Target, the chemotaxis protein CheW from a Leptospiraceae bacterium: MRKICTFKVNETSFGIDVLKVLGVLFQTDVVRVPHANKSIQGVILHRGQILTVVDLRKKFEMPDRAPDQKPLHTIVKTKRGLVSFLVDEVGEIQDIQQNTRMEISKQVMGIDSFFVSHSYKINGVLLSIIDAEKIIDMKSELSM

Starting nanobody (VHH), numbered sequentially along the chain: EVQLVESGGGLVQAGGSLRLSCVASGITDDGVLMAWYRQPPGNERDWVATILLRYTSYADSVKGRFTVSRDNAKNTLYLQMNSLEPEDTATYYCWDRFDDIWGQGTLVTVSS

Folding the sequences together gives this model.
């Protein structure tokens, strides 16, 4: 049985293993970093730690959020340290049972399957589990 | 610099209720994932409940009997335990996920 922290990016539901989630922050001042990758919005300071902010709308090549939308920071532990994934909404922590697992095509996912480890259909809603390590991997954005 | 102190444990009869508290020193907020774990005598530490913002999740063995809640004004995490069974006997720990800090624990003994 797996516990999944759920969230939304542009109306699409995603999840991440709750064991990787440290918290969720609201309306934190982001310090922009010059010459950063387009998906890197900048950094935030939280509890004495500097966290890189990745905007998942930009990472997944989705439209920018409306100017009056207030995104949330999902703080995630990775092998390279703590990062913030900027999301539109945070949902419930859900119990995932193996019998809800599905193989989902790229067209149904709406994003590059490289960033998705598993998919589930729960109460008629597609839930794609993101791979946080691949989100932050600079090789995944190679134009080098 | 966050420190966690659990309290409220003790001896209680089966079917009874107990409310545990976990007081955090320093700055806390409801955006930090916190959890309750328990360690039965001679066993490994088992997950009991998690709270993040207003969302909660429970181990199957305690669903419907235990409730986790948070009072940000008091920097305190609570575990309300109802319909206690002897199998609930354990040392109960609170956990701050962000700093990976545990309290010292509080013992709950449920007699039959």
């Amino acid at each position: 049985m797996r516990k999944i922290c759920t969230f939304k990016v542009n109306e699409t539901s995603f999840g991440i293993d709750v064991l990787k989630v440290l918290g969720v922050l609201f309306q934190t001042d982001v310090v922009r970093v010059p010459h950063a990758n387009k998906s890197i919005q900048g950094v935030i300071l939280h509890r004495g730690q500097i966290l890189t902010v990745v905007d998942l709308r930009k990472k997944f090549e989705m439209p920018d959020r409306a100017p009056d939308q207030k995104p949330l920071h999902t703080i995630v532990k990775t092998k390279r340290g703590l990062v913030s994934f900027l999301v539109d909404e945070v949902g419930e922590i859900q119990d995932i049972q193996q019998n809800t697992r599905m193989e989902i095509s790229k067209q149904v996912m709406g994003i590059d399957s490289f960033f998705v480890s598993h998919s589930y259909k729960i109460n008629g809603v597609l839930l794609s589990i993101i791979d946080a390590e691949k989100i932050i991997d600079m090789k995944s954005e190679l134009s080098m | 610099e966050v420190q966690l102190v659990e309290s409220g444990g003790g001896l209680v009869q089966a079917g009874g209720s107990l409310r545990l508290s976990c007081v955090a020193s320093g700055i806390t907020d409801d955006g930090v994932l916190m959890a309750w774990y328990r360690q039965p005598p001679g066993n490994e530490r088992d997950w009991v409940a998690t709270i993040l913002l207003r969302y909660t999740s429970y181990a199957d063995s305690v669903k419907g009997r235990f409730t986790v809640s948070r009072d940000n004004a008091k920097n305190t995490l609570y575990l309300q335990m109802n319909s206690l069974e002897p199998e609930d006997t354990a040392t109960y720990y609170c956990w701050d996920r962000f700093d990976d800090i545990w309290g010292q624990g509080t013992l709950v003994t449920v007699s039959s």

All structures and outcomes here are computational predictions, and none has been confirmed by experiment.

The first candidate carries G31T/R97Y, in CDR1 and CDR3. Neither original residue has assignable contacts, because the starting nanobody cannot be placed reliably on CheW. The candidate ranks worse and is dropped. Its placement is also uncertain, so contacts offer no explanation.

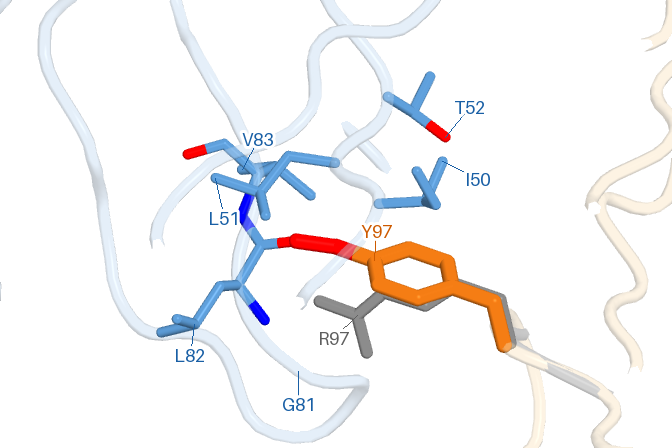
R97Y near target Ile50, Leu51 and Leu82, with the old binder laid onto the new pose (old side chain gray, new orange, target residues blue). These views use one predicted model apiece and draw its polar contacts as dashes; the text counts only contacts that most of the models share.

D96G/R97F removes two adjacent CDR3 charges, again without known partners. The result is a poorer predicted binder, still lacking a defined binding mode, and the starting design remains the current lead.

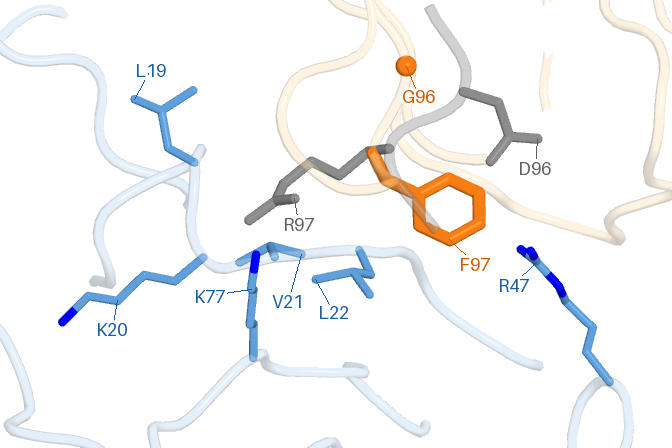
D96G/R97F, with target Leu19, Leu22 and Arg47.

V32Y/S57D replaces a CDR1 valine and a CDR2 serine, neither with established contacts. This candidate ranks better and becomes the current lead. A defined complex appears: binder Tyr32 rests against target Leu25, His46 and Arg47 and hydrogen-bonds to His46, while binder Asp57 forms a salt bridge with target Lys3. The ring plausibly supplies an anchor that valine could not, although the two mutations are not separated here.

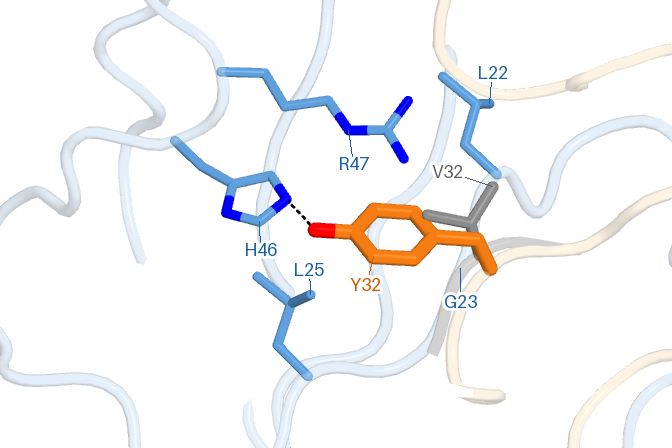
V32Y, with target Leu25, His46 and Arg47.

F98L alters a CDR3 phenylalanine that contacts target Leu22, His46, Arg47 and Leu82. The modelled interaction gets weaker, and Phe98 stays. The variant has no reliable placement, which suggests that this site needs the breadth of an aromatic ring as well as hydrophobicity.

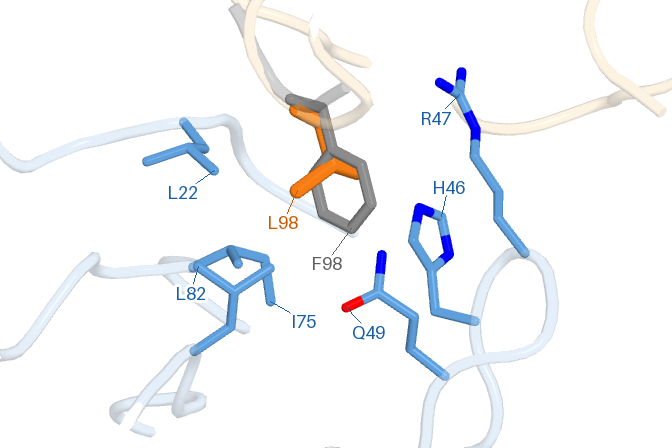
F98L, with target Leu22, His46, Arg47 and Leu82.

R97P/F98I changes the same phenylalanine together with binder Arg97, which hydrogen-bonds to the backbone of target Leu19 and lies against target Leu22. The pair ranks far worse and is discarded. No dependable complex remains; proline may distort CDR3 while removing a hydrogen-bond donor, and isoleucine may cover less surface than the ring.

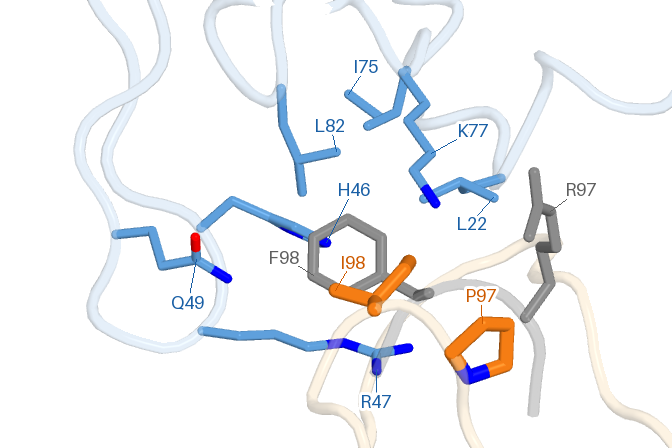
R97P/F98I, with target Leu22, His46 and Leu82.

G31M/R97Y replaces that arginine and binder Gly31, which shares a main-chain hydrogen bond with target Val24. It is predicted to be damaging, and the current lead stands. The binding mode becomes uncertain, perhaps because tyrosine cannot reproduce arginine's hydrogen bonding or because methionine restricts the CDR1 backbone.

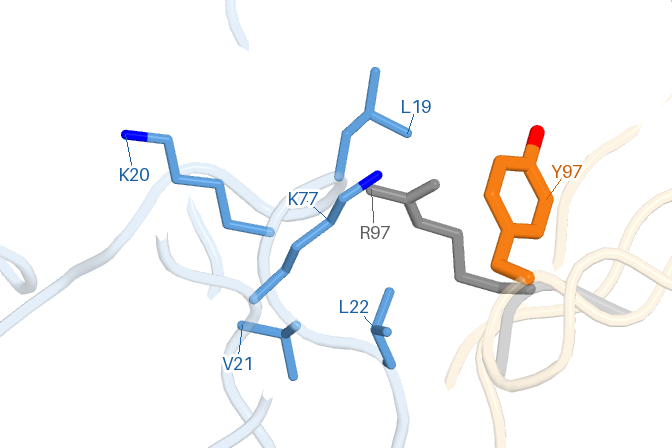
R97Y, with target Leu19, Val21 and Leu22.

In F98L/D99N, the CDR3 ring beside target Leu22 and His46 changes along with binder Asp99, a salt-bridge partner of target Arg47. The candidate ranks worse and is set aside. It cannot be positioned with confidence, but F98L alone has that effect too, so the cost of neutralizing Asp99 is unresolved.

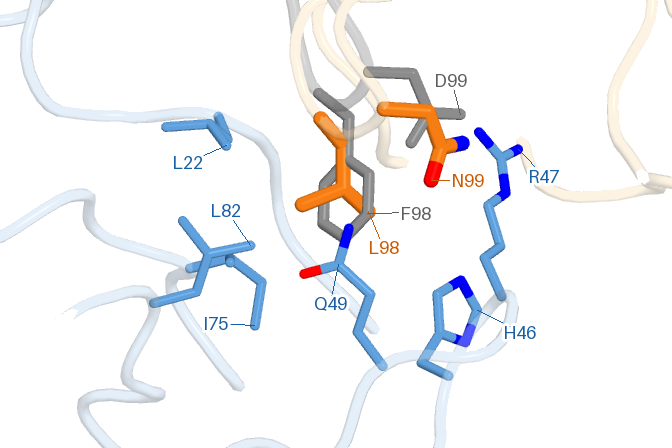
F98L/D99N, with target Leu22, His46 and Arg47.

Y32D/D96W exchanges the CDR1 tyrosine lying on target Leu25, His46 and Arg47, and a CDR3 aspartate also paired with Arg47. This is a poorer predicted binder and is not kept. The defined complex disappears, plausibly because an acid suits the partly nonpolar patch badly and tryptophan cannot maintain the salt bridge.

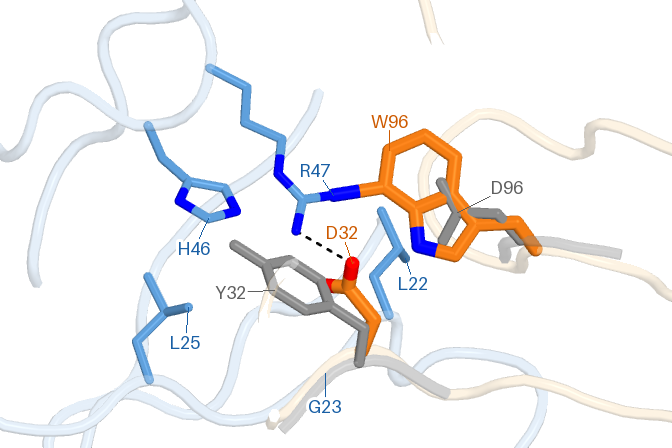
Y32D/D96W, with target Leu25, His46 and Arg47.

G31L/R97V puts aliphatic residues at two positions that hydrogen-bond to the target backbone, at Val24 and Leu19 respectively. The modelled interaction gets much weaker, leaving the current lead unchanged. No contacts can be trusted in the variant. Valine's side chain donates no hydrogen bond, and leucine may crowd CDR1.

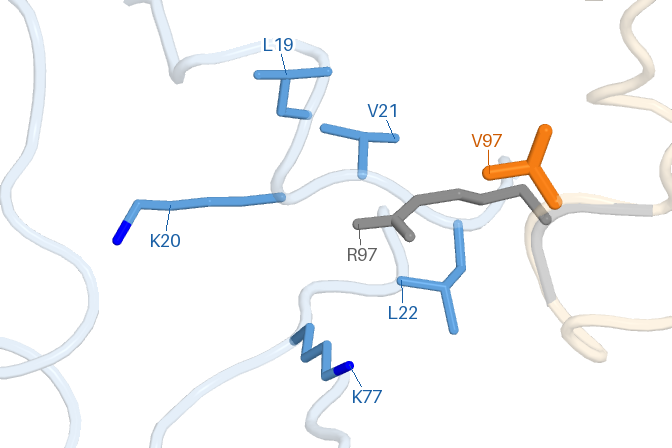
R97V near target Leu19 and Leu22, with the variant laid onto the earlier design's pose.

R97V/D99S alters the CDR3 residues that engage the target's Leu19 backbone and Arg47 side chain. It ranks far worse and is dropped. The nanobody's position is again unresolved, consistent with the loop losing polar attachments on both sides of its Phe98.

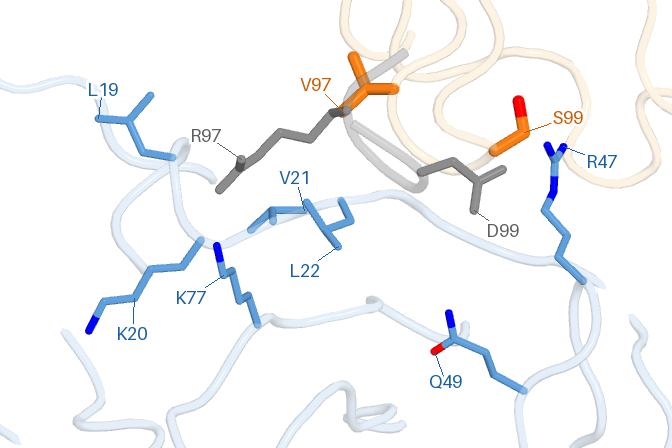
R97V/D99S, with target Leu19, Leu22 and Arg47.

Y32W/Y55F swaps two binder aromatics: Tyr32, against target Leu25, His46 and Arg47, and CDR2 Tyr55, against target Ile93. The candidate is a better predicted binder and takes over as the current lead. Trp32 gives up the His46 hydrogen bond and the Arg47 contact but spans target Leu22, Gly23, Leu25, His46 and Ile75, while Phe55 still meets Ile93. Broader nonpolar burial is a likely reason, though either mutation could contribute.

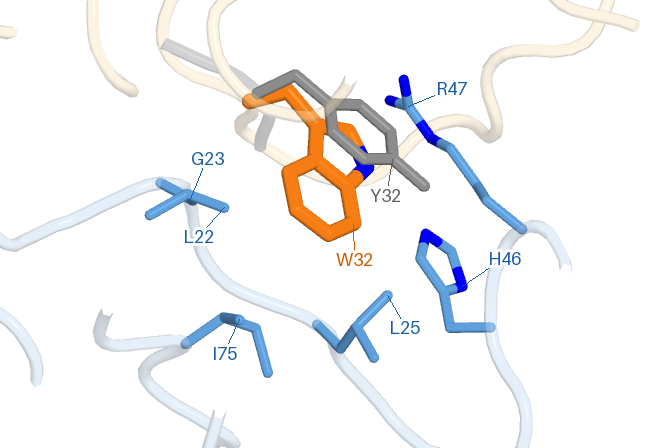
Y32W, with target Leu22, Gly23, Leu25, His46 and Ile75.

F55V/R97A shortens binder Phe55, which touches target Ile93, and binder Arg97, which lies along target Leu19 and Leu22 and bonds to the Leu19 backbone. The combination is predicted to be severely damaging and is rejected. It yields no credible placement, as with the earlier Arg97 replacements, so valine's own effect is unclear.

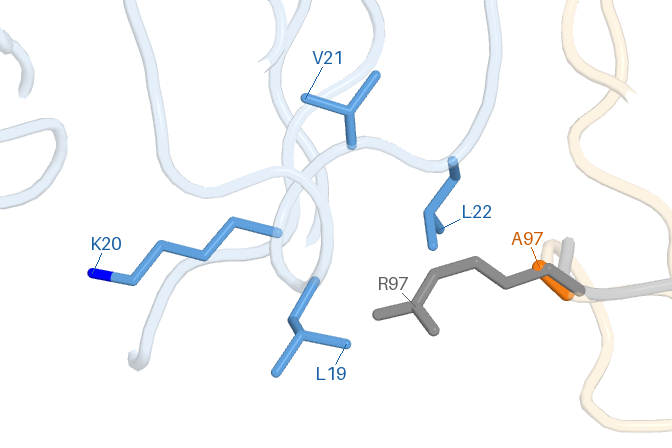
R97A, with target Leu19, Lys20, Val21 and Leu22.

D30P/F55A changes CDR1 Asp30, which only grazes target Phe26, and the CDR2 ring on target Ile93. The modelled interaction gets stronger, and both mutations are carried forward. Pro30 sits against Phe26, and Ala55 contacts target Glu92 and Ile93. Binder Leu52 shifts from Ile93 to target Val21 and Gly23, and framework Trp47 reaches target Lys3. Proline may stiffen CDR1, while the small alanine may let CDR2 settle differently.

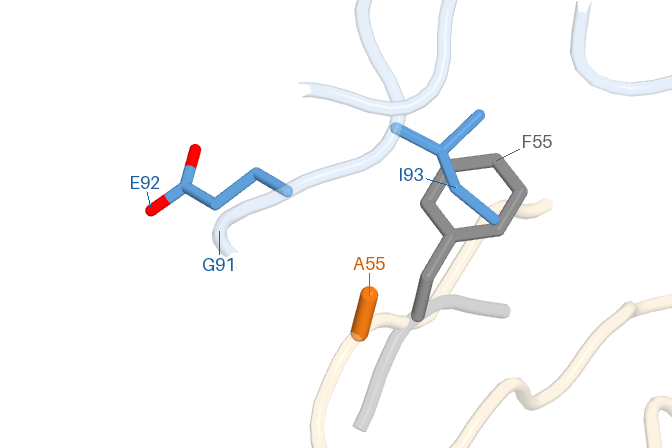
F55A, with target Gly91, Glu92 and Ile93.

G31M/A55E enlarges the glycine bonded to target Val24 and the alanine beside target Glu92 and Ile93. This candidate ranks far worse, and both small residues stay. Its binding mode is undefined. Repulsion between the new glutamate and Glu92 is one possible cause, and strain in CDR1 is another.

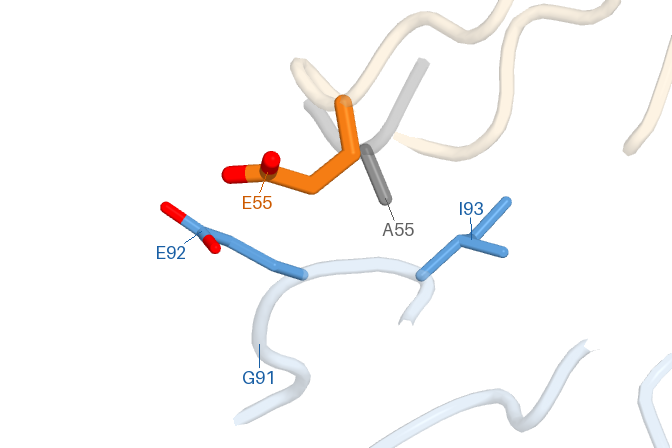
A55E, with target Gly91, Glu92 and Ile93.

D29N/D96E modifies CDR1 Asp29, next to target Leu25, and CDR3 Asp96, paired with target Arg47. It is predicted to be advantageous and becomes the current lead. Asn29 retains the Leu25 contact and hydrogen-bonds to the backbone of target Phe26, whereas Glu96 has no persistent partner on CheW. The amide's ability to donate a hydrogen bond may explain the gain, and the salt bridge from position 96 appears dispensable.

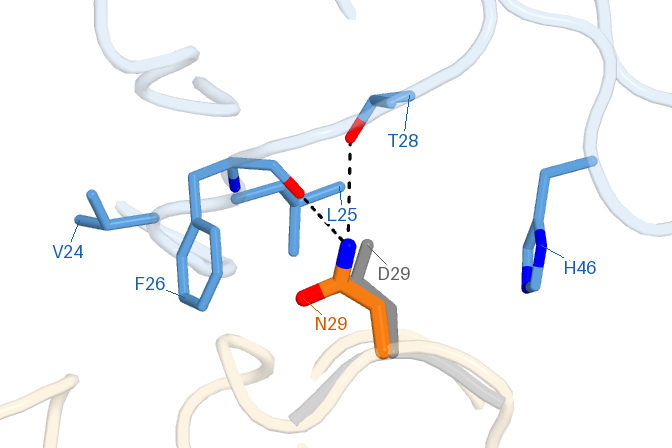
D29N, with target Val24, Leu25 and Phe26.

D57S restores the original CDR2 serine in place of an aspartate that contacts target Ile93, forms a salt bridge with target Lys3 and lies near target Asp95. The candidate ranks better, and the mutation is kept. Ser57 hydrogen-bonds to Lys3 and still touches Ile93, probably with the benefit of escaping repulsion from Asp95. Elsewhere, binder Asn29 now bonds to the backbone of target Val24, binder Leu53 gains target Val90, and binder Leu52 leaves target Val21 and Val24. The result hints that V32Y drove the earlier V32Y/S57D gain, although the surrounding sequence has since changed.

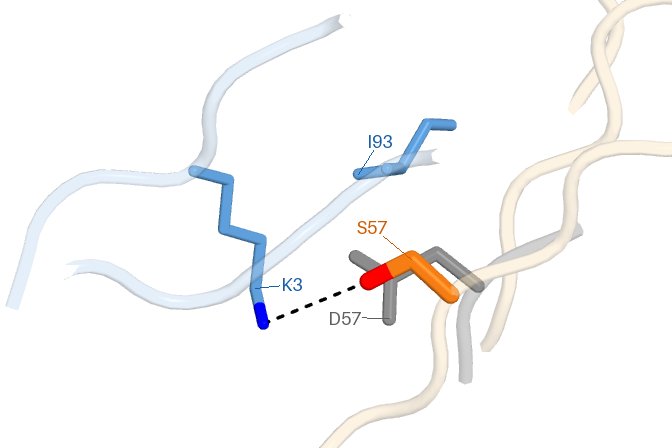
D57S, with target Lys3 and Ile93.

N29D/G31Y changes two CDR1 residues that hydrogen-bond to the backbone of target Val24, with Asn29 also touching target Leu25. This is a much poorer predicted binder and is discarded. The complex remains defined: Asp29 keeps the Leu25 contact but loses its hydrogen bond, Tyr31 preserves the main-chain bond and meets target Phe26, and binder Trp32 gains target Arg47. The lost donor or reduced loop flexibility may outweigh the added packing, but the contacts do not fully explain so large a drop.

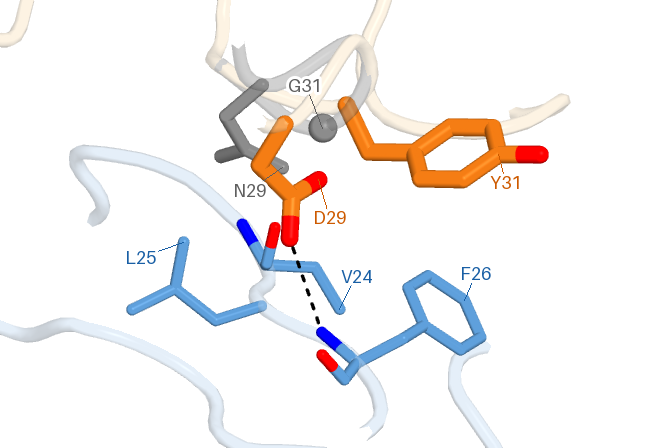
N29D/G31Y, with target Val24, Leu25 and Phe26.

R97Y alone replaces an arginine that now hydrogen-bonds to the backbones of target Val18, Leu19 and Val21 and lies against Leu19 and Leu22. The modelled interaction gets far weaker, and Arg97 is retained. The variant cannot be reliably placed, probably because a single hydroxyl cannot stand in for a guanidinium group serving several backbone carbonyls.

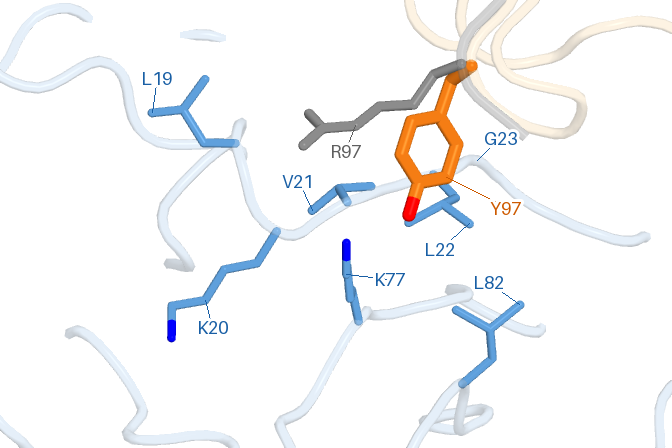
R97Y near target Leu19, Val21 and Leu22, with the variant laid onto the earlier design's pose.

The best design overall carries D29N/D30P/V32W/Y55A/D96E, ranks far better than the start and has a confidently predicted interface: EVQLVESGGGLVQAGGSLRLSCVASGITNPGWLMAWYRQPPGNERDWVATILLRATSYADSVKGRFTVSRDNAKNTLYLQMNSLEPEDTATYYCWERFDDIWGQGTLVTVSS

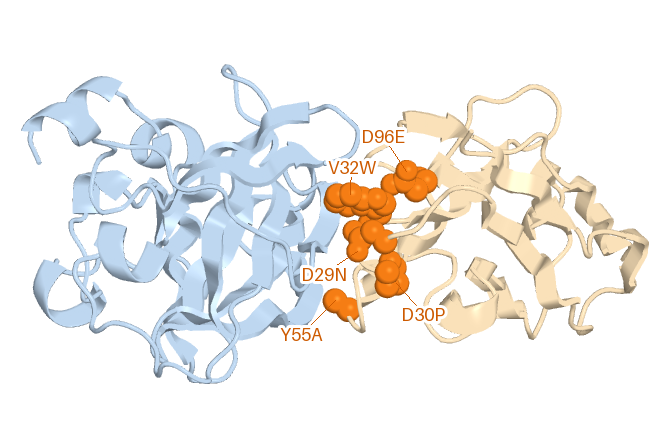
The final complex, with CheW pale blue, the nanobody pale orange and side chains that differ from the start as orange spheres.

The predictions favor a binder that satisfies the CheW backbone from Val18 to Val24 and covers the nonpolar surface beside it. Binder Gly31 and Leu33 pair through their main chains with target Val24 and Leu22, while binder Asn29 and Arg97 supply side-chain hydrogen bonds. Large aromatics suit binder positions 32 and 98, with tryptophan over target Leu25, His46 and Ile75 and phenylalanine over target Leu22, His46 and Leu82. An aspartate at binder position 99 complements target Arg47. In CDR2, the favored arrangement has Leu52 and Leu53 on the target's Gly23 to Phe26 stretch, alanine at 55 beside target Glu92 and Ile93, and a neutral serine at 57 facing target Lys3.

Single mutations give the clearest warnings: the predictions disfavor giving up Arg97, trading the Phe98 ring for an aliphatic chain, and placing an acid at binder position 57, even though it forms a salt bridge. Acids at binder positions 29, 32 and 55, bulky replacements for Gly31 and loss of the Asp99 charge also accompany weaker predicted binding, but that evidence comes only from paired mutations.